The target is a YcgL domain-containing protein from a Gammaproteobacteria bacterium, possibly a single domain of it: MMARDVAVYRSKRVADMYLYVDGSSDPMSLPADLLKRFGRPVETLRFKLTEDRSLARVETKQVLEAIANQGYYLQLPPVLGERSRGES

The starting binder is a nanobody (VHH): QVQLQESGGGLVQAGGSLRVSCAASGRIFSTHVMAWFRQAPGKEREFLAAMTPDGLPMYGDSVRGRFTISRDYAKNSVDLQLDGLRPEDTAVYYCAAVRSMFLLLYLGAYAYWGQGTQVTVSS

Structure prediction before any mutation:
């Protein structure tokens, strides 16, 4: 079972873009090309996320797996007309 | 029709405590993440805390350690206990509801808003 304390950081450069990382991580240690795109992270909230949640289970698993595999999950702003390629 | 209704605001001395409550319809209470925001005059609406229908609390950075969110299943309410109040906590406190915890920080995603309850903290 994956469970993590998660910290969420907002981007000062791009409105409505957020980084989810392990709560113990320093987001300034993330890859330089990510930080160039994201700008200086500003912490906004923290919570405990567990894989066995029934609500938003697919999204929860995606977030936890991204943090485990690459150290972060990047949430892009929802925009009108953004192409979806998820269901094929 | 009122879908969310805040109560419990008022005047309190600095260092004091206050409890605000947000009553919701059973449908909203069981299917939405319920959140508390506040807005002081001339400032943007600020996320404070949220509670999922299955009981996961989430806290904004500015209030962590001072405010506690809880559910009251008998009343279909989500309550925010405000401890260690300071004059800068003076604001209108709003309850709101959104379908997903991953949309908490997108103000435009909230389907329901209460009318707000005033909290005033005197020195």
């Amino acid at each position: 079972m994956m469970a993590r304390d998660v910290a969420v950081y907002r981007s000062k450069r791009v409105a409505d873009m957020y980084l989810y990382v392990d709560g113990s991580s320093d987001p300034m240690s993330l890859p330089a090309d990510l930080l160039k795109r994201f700008g200086r992270p500003v912490e906004t909230l923290r919570f405990k996320l567990t894989e066995d949640r029934s609500l938003a289970r697919v999204e929860t698993k995606q977030v936890l797996e991204a943090i485990a595999n690459q150290g972060y999950y990047l949430q892009l702003p929802p925009v009108l007309g953004e192409r979806s390629r998820g269901e094929s | 029709q009122v879908q969310l209704q805040e109560s419990g605001g008022g005047l309190v001395q600095a260092g004091g405590s206050l409890r605000v409550s947000c009553a919701a319809s059973g449908r909203i209470f069981s299917t939405h993440v319920m959140a508390w925001f506040r807005q002081a005059p001339g400032k943007e609406r600020e996320f404070l805390a949220a509670m999922t229908p299955d009981g996961l609390p989430m806290y904004g950075d500015s209030v962590r350690g001072r405010f506690t969110i809880s559910r009251d299943y008998a009343k279909n309410s989500v309550d925010l206990q405000l401890d260690g109040l300071r004059p800068e906590d003076t604001a209108v406190y709003y309850c709101a509801a959104v379908r997903s915890m991953f949309l908490l920080l997108y103000l435009g995603a909230y389907a329901y808003w209460g009318q707000g309850t005033q909290v005033t903290v005197s020195s």

Numbering is sequential along each chain and follows no antibody scheme. The site includes the target strand from E43 to L49, the loop from R53 to A56, a patch where Y20 and L49 meet helical E59, T60 and V63, and a surface formed by D16, Y18 and Q75 to P78. The nanobody's framework and CDR2 lie along the strand, CDR2 also reaches the loop, and CDR3 covers the rest.

All structures and binding outcomes here are computational estimates drawn from predicted interfaces, and none has been measured. Each variant is made from, and compared with, the best design so far, called the parent.

## Variant 1: Y106→E

Binder Y106, in CDR3, lies against target D16, Y18, Q75 and P78 and hydrogen-bonds to the D16 backbone. With glutamate in its place, the predicted effect is negative. Those contacts disappear, and the new carboxylate sits near that of target D16. Lost packing and charge repulsion probably both contribute, and the starting design remains the parent.

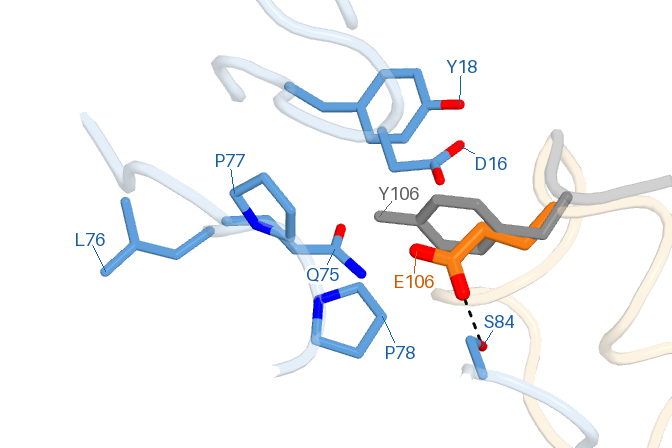
Y106→E beside target D16, Y18, Q75 and P78, with the old side chain in gray, the new one in orange and target residues in blue. Only one of the repeated predictions is pictured each time, with dashes for its possible hydrogen bonds; the text goes by what most predictions agree on, which may be fewer bonds.

## Variant 2: Y106→I

The same tyrosine, resting on the target surface around Y18, becomes isoleucine. The predicted effect is neutral, and the parent stays. Isoleucine keeps contact with target D16, Y18 and P78 but gives up Q75 and the hydrogen bond. This suggests that covering the surface with a nonpolar side chain matters more than the hydroxyl does.

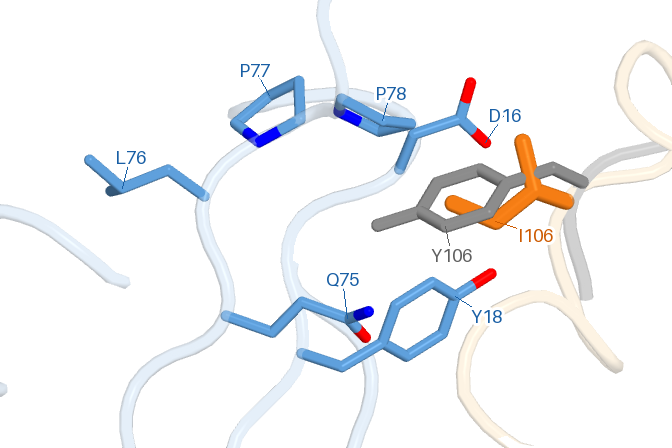
Y106→I with target D16, Y18 and Q75 to P78.

## Variant 3: A109→Q

Binder A109, further along CDR3, makes no consistent contact with the target. Changing it to glutamine has a positive predicted effect, and this variant becomes the parent. The longer side chain just reaches target P78. It may extend the edge of the interface, though so light a contact hardly explains the gain alone.

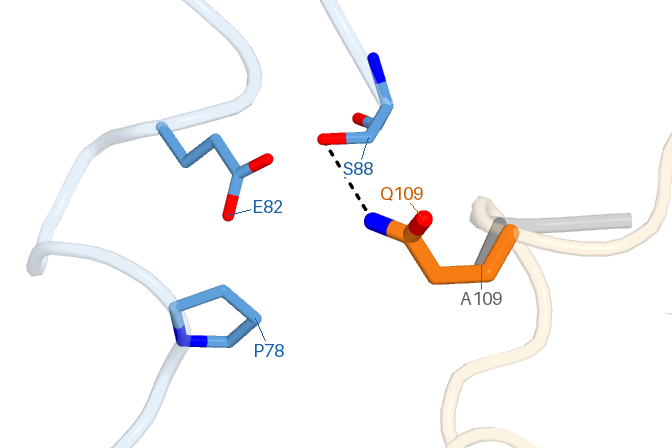
A109→Q with target P78, E82 and S88.

## Variant 4: L105→A

Binder L105 spans target Y18 and L45, and the mutation cuts it back to a methyl group. The predicted effect is strongly negative, so leucine stays. The nanobody can no longer be placed reliably on the target. Leucine probably acts as a hydrophobic anchor across these strands, filling a space that alanine would leave open.

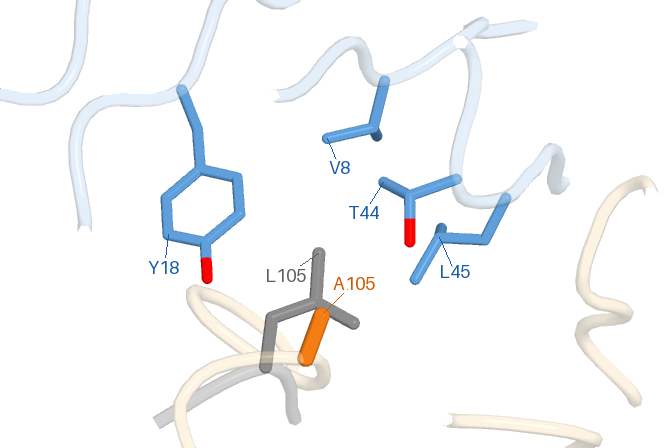
L105→A with target V8, Y18, T44 and L45.

## Variant 5: M101→L

In the parent, binder M101 only grazes target F47, L49 and A56. Leucine here leaves predicted binding essentially unchanged and is not carried forward. It settles against target F47, while binder Y106 gains a hydrogen bond to the target L76 backbone and binder L56 loses touch with target K48. Either hydrophobic side chain seems adequate.

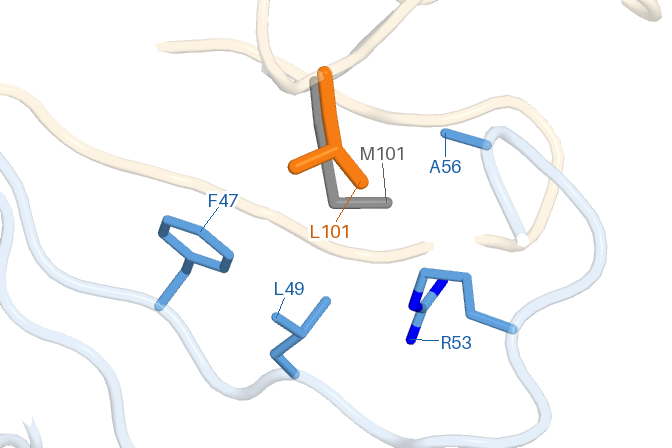
M101→L with target F47, L49, R53 and A56.

## Variant 6: F102→D

The ring of binder F102 sits among target Y20, L49, A56, E59, T60 and V63, and its backbone hydrogen-bonds to target Q75. For aspartate the predicted effect is negative, and the parent is kept. The backbone bond survives, but the side chain now lies against target L55, A56 and R57, bonding to the backbone of A56 and R57. These polar contacts apparently cannot repay the loss of a ring from a largely hydrophobic pocket.

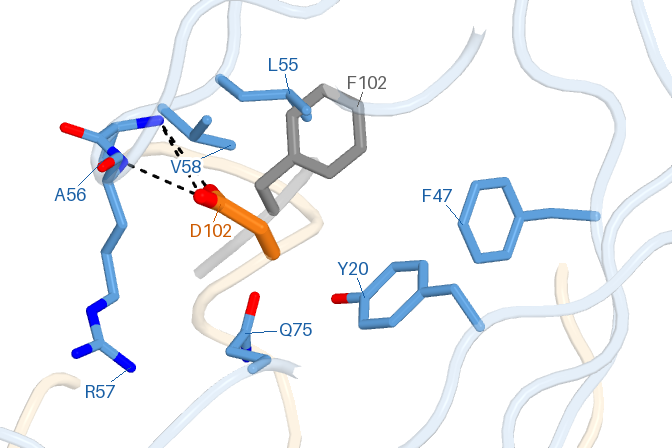
F102→D with target Y20, L55, A56, R57 and Q75.

## Variant 7: G108→S

Serine adds a small polar side chain at binder G108, a CDR3 position with no regular partner on the target. The predicted effect is neutral, and glycine is retained. Serine finds no partner either, which would explain the indifference.

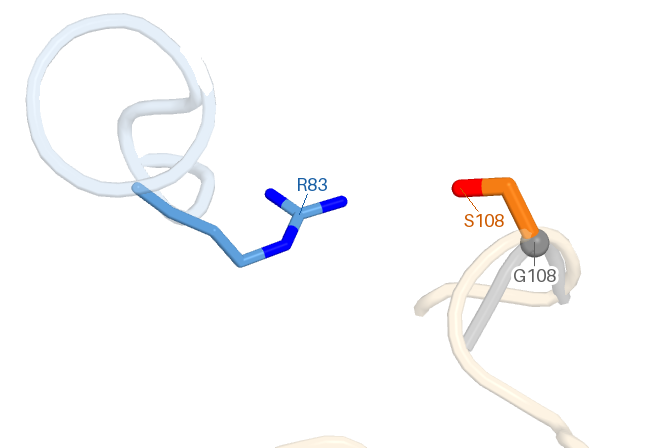
G108→S with target R83.

## Variant 8: G108→A

Alanine puts a plain methyl group on the same unengaged glycine. There is no appreciable predicted effect, so the parent is unchanged. Alanine also forms no lasting contact, and the loop does not appear to need glycine's unusual backbone freedom here.

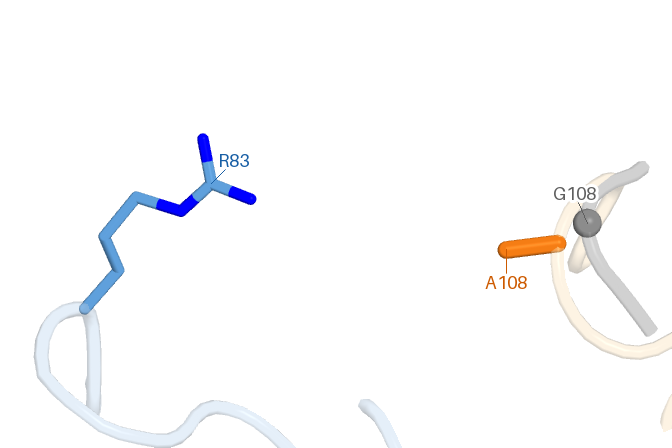
G108→A with target R83.

## Variant 9: P53→I and F102→L

Binder P53, which rests on target L55 from CDR2, becomes isoleucine, while binder F102, in the pocket by target Y20, becomes leucine. Together they have a strongly negative predicted effect, and neither is kept. I53 merely brushes target R57. L102 holds target Y20, E59, V63 and the backbone bond to Q75, but loses L49, A56 and T60. A new hydrogen bond from binder S100 to target E59 does not rescue the variant. An underfilled pocket and a CDR2 loosened by losing proline are both plausible causes, and the pair cannot distinguish them.

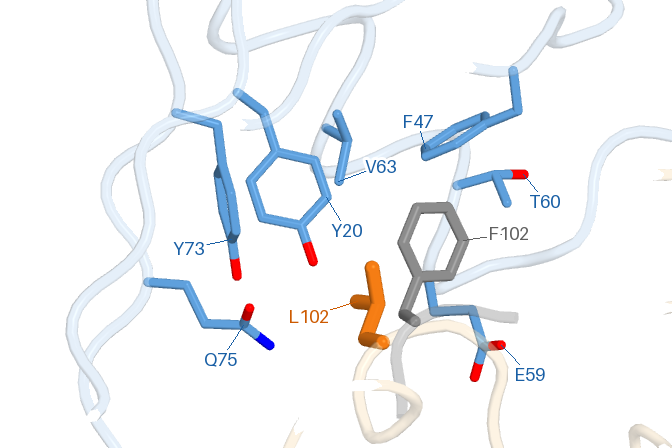
F102→L with target Y20, E59, T60, V63 and Q75.

## Variant 10: T52→S and S100→N

Binder T52, in CDR2, hydrogen-bonds to target R53 in the starting design but has no consistent contact in the current parent. Binder S100, in CDR3, lightly touches target L55 and A56. With serine at 52 and asparagine at 100, the predicted effect is positive, and both join Q109 in the new parent.

S52 grazes target R53, N100 sits snugly against target L55 and A56, and binder Q109 now rests more fully on target P78. A closer fit to the target loop is a reasonable explanation, although neither mutation can be credited separately.

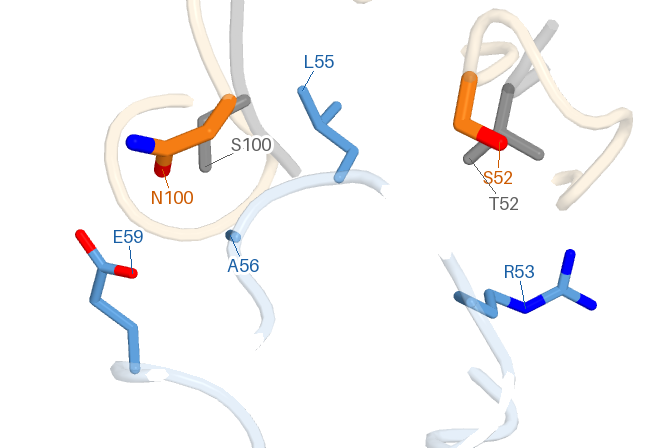
T52→S and S100→N with target R53, L55, A56 and E59.

## Variant 11: F102→Y

This mutation adds a hydroxyl to the binder ring lodged between target Y20, L49 and the helix. Its predicted effect is negative, so phenylalanine stays. Tyrosine keeps most of the packing and hydrogen-bonds to target T60, but it loses target L49, and binder M101 comes away from target F47. Accommodating the hydroxyl probably disturbs hydrophobic packing that is worth more than the new bond.

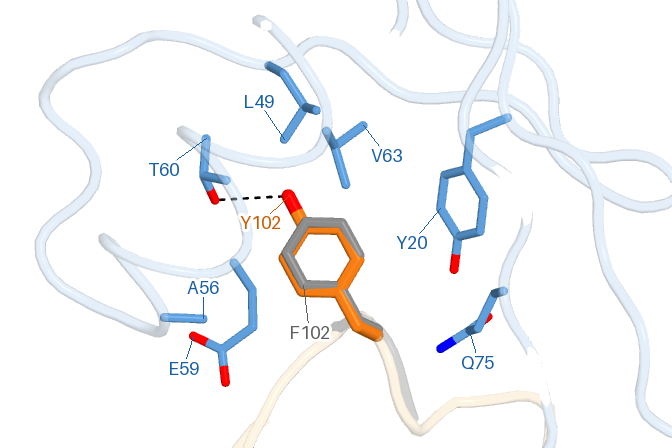
F102→Y with target Y20, L49, T60 and V63.

## Variant 12: G108→T

Binder G108, still without a stable target contact in this parent, becomes threonine. The predicted effect is neutral, and the mutation is set aside. Threonine does not engage the target, and the loop seems to tolerate even its β-branch.

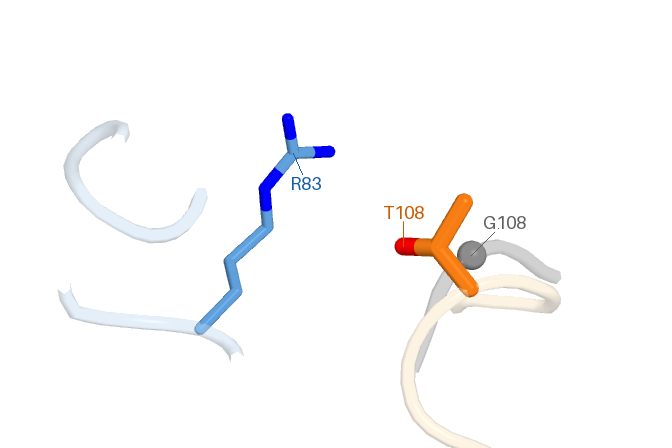
G108→T with target R83.

## Variant 13: Y110→R

Arginine replaces binder Y110, a CDR3 aromatic that has no persistent contact with the target. The predicted effect is strongly negative, and tyrosine is retained. No dependable binding pose emerges, and the interface contacts do not explain why. One possibility is that the ring supports the shape of CDR3 from within the nanobody.

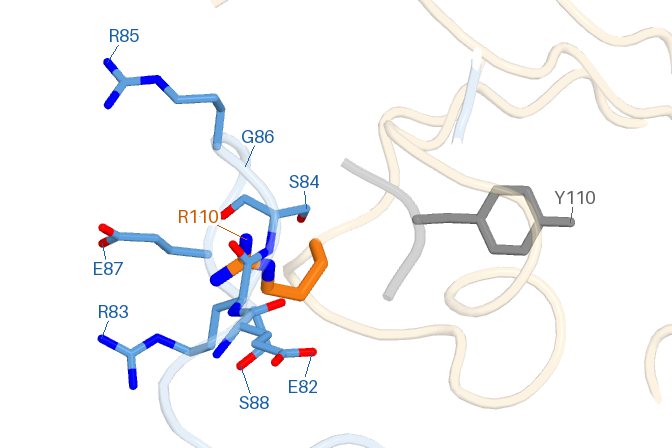
Y110→R, laid onto the parent's pose, with target residues E82 to S88.

## Variant 14: F102→I and Y106→G

Binder F102 fills the pocket by target Y20, while binder Y106 covers target D16, Y18, Q75, P77 and P78 and bonds to the backbone of D16 and L76. Changing them to isoleucine and glycine has a large negative predicted effect, and the parent stands. The arrangement of the complex becomes uncertain. Removing both rings probably strips away much of CDR3's packing, though the share of each is unknown.

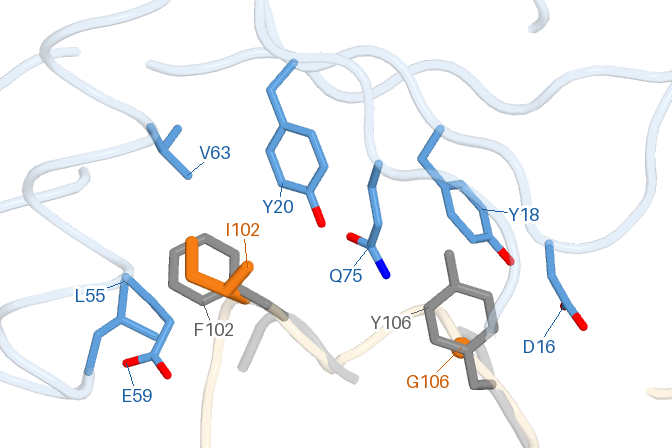
F102→I and Y106→G with target D16, Y18, Y20, V63 and Q75.

## Variant 15: G108→I

Isoleucine brings hydrophobic bulk to binder position 108, where glycine has no regular target contact. Predicted binding is about the same, so the parent is kept. Like serine, alanine and threonine, isoleucine finds nothing to hold, suggesting that side chains here point away from the interface.

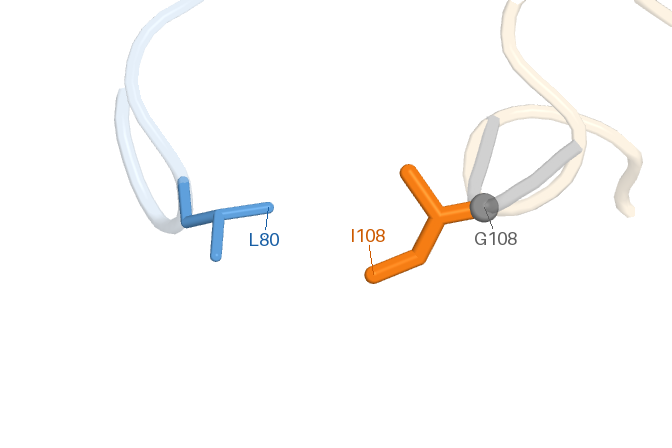
G108→I with target L80.

## Variant 16: S52→R and Y110→N

Binder S52, which just reaches target R53, becomes arginine, and binder Y110, with no consistent target partner, becomes asparagine. The pair's predicted effect is strongly negative, and both are dropped. The pose is too uncertain to read contacts from. Arginine could crowd or repel target R53, but Y110→R suggests that losing the tyrosine might be enough by itself.

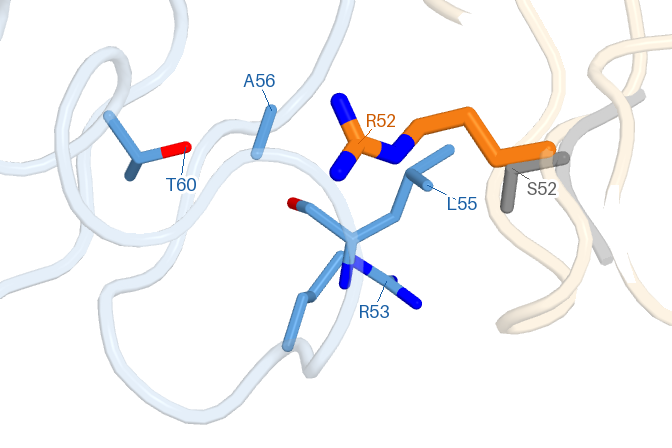
S52→R, laid onto the parent's pose, with target R53, L55, A56 and T60.

## Variant 17: Y106→F

Phenylalanine removes only the hydroxyl from binder Y106, which hydrogen-bonds to the backbone of target D16 and L76. The predicted effect is neutral, and tyrosine stays. Those bonds go, as does the contact between binder M101 and target F47, but the ring still covers target D16, Y18, Q75, P77 and P78. As with isoleucine, nonpolar packing appears to be what counts.

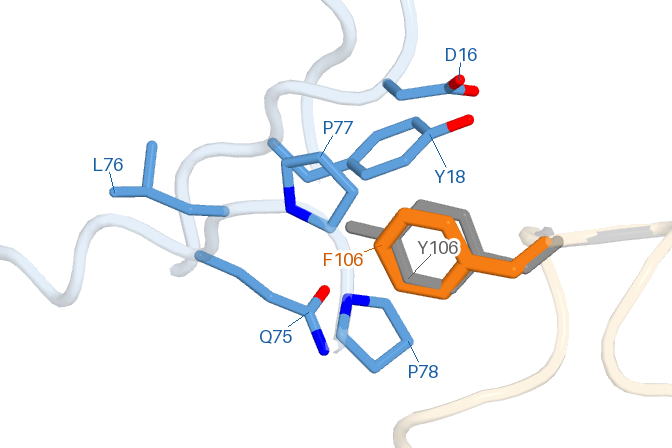
Y106→F with target D16, Y18 and Q75 to P78.

## Variant 18: G55→S and N100→Q

Binder G55, in CDR2, has no stable target contact and becomes serine. Binder N100, seated on target L55 and A56, grows by a methylene to glutamine. The predicted effect is strongly negative, so neither is carried forward, and the nanobody has no well-defined placement. The CDR2 turn may need glycine, or glutamine may be too long for its spot, but this variant cannot settle which.

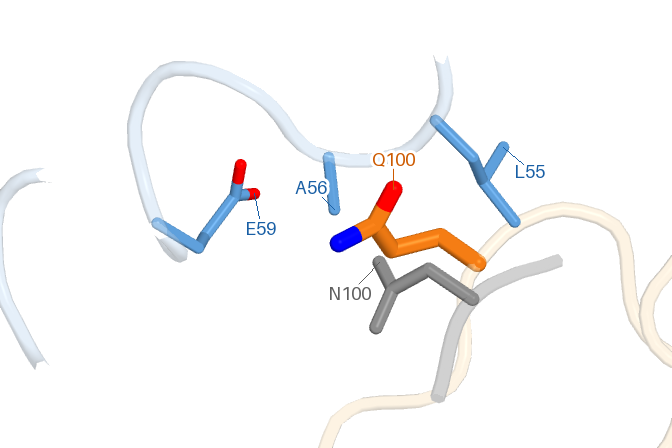
N100→Q, laid onto the parent's pose, with target L55, A56 and E59.

## Variant 19: R99→N

Binder R99, early in CDR3, makes only glancing contact with target L55. Asparagine there has a negative predicted effect and is not kept. It touches L55 just as lightly, and the differences lie elsewhere. Binder N100 trades its packing on target L55 for a hydrogen bond to target E59, while the nanobody's framework residues F47 and R64 lose packing on target L45 and R46, respectively. Arginine may therefore help indirectly, by setting how the nanobody sits.

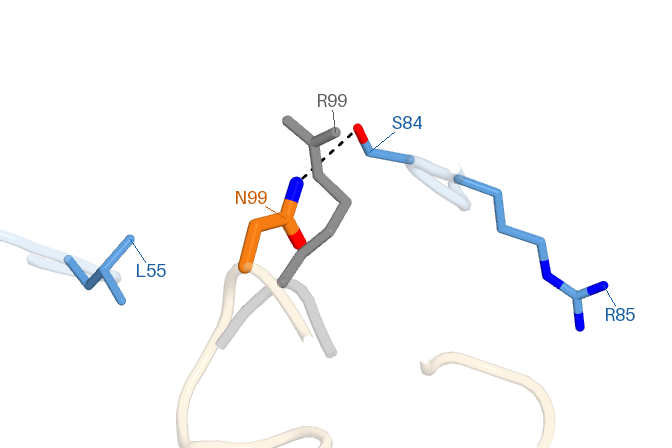
R99→N with target L55, S84 and R85.

## The resulting design

The best design is variant 10, which carries T52→S, S100→N and A109→Q: QVQLQESGGGLVQAGGSLRVSCAASGRIFSTHVMAWFRQAPGKEREFLAAMSPDGLPMYGDSVRGRFTISRDYAKNSVDLQLDGLRPEDTAVYYCAAVRNMFLLLYLGQYAYWGQGTQVTVSS

Relative to the starting nanobody, the combined predicted effect is strongly positive, although confidence in the modelled interface is only moderate.

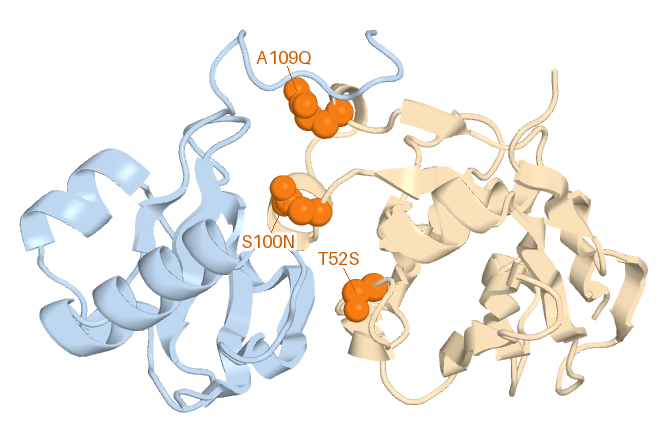
The whole final complex, with the target in pale blue, the binder in pale orange and the changed side chains S52, N100 and Q109 as orange spheres.

## What this target wants from a binder

The predictions favor an interface built on hydrophobic CDR3 side chains. At binder position 102 they prefer phenylalanine for the pocket lined by target Y20, L49 and V63, where aspartate and tyrosine both do worse despite new hydrogen bonds. Position 105 appears to need leucine's bulk against target Y18 and L45. Position 106 accepts tyrosine, phenylalanine or isoleucine over target Y18 and P78, and position 101 accepts methionine or leucine beside target F47.

Around that core, the predictions favor glutamine at 109, near target P78, and the pairing of serine at 52 with asparagine at 100, along the target's R53 to A56 loop. The modelled complex also keeps salt bridges from binder D54 to target R53 and from binder R64 to target E43, plus a backbone hydrogen bond between binder D61 and target T44, though no variant tests these.

The predictions argue against an acidic residue at 106, next to target D16, against smaller or more polar side chains at 102, and against trimming 105. They also favor leaving binder R99 and Y110 alone, although these hardly engage the target. Changes at binder P53 and G55, arginine at 52 and glutamine at 100 deserve caution, but that evidence comes only from paired mutations. Position 108 tolerates every substitution tried and gains nothing in predicted binding from any of them.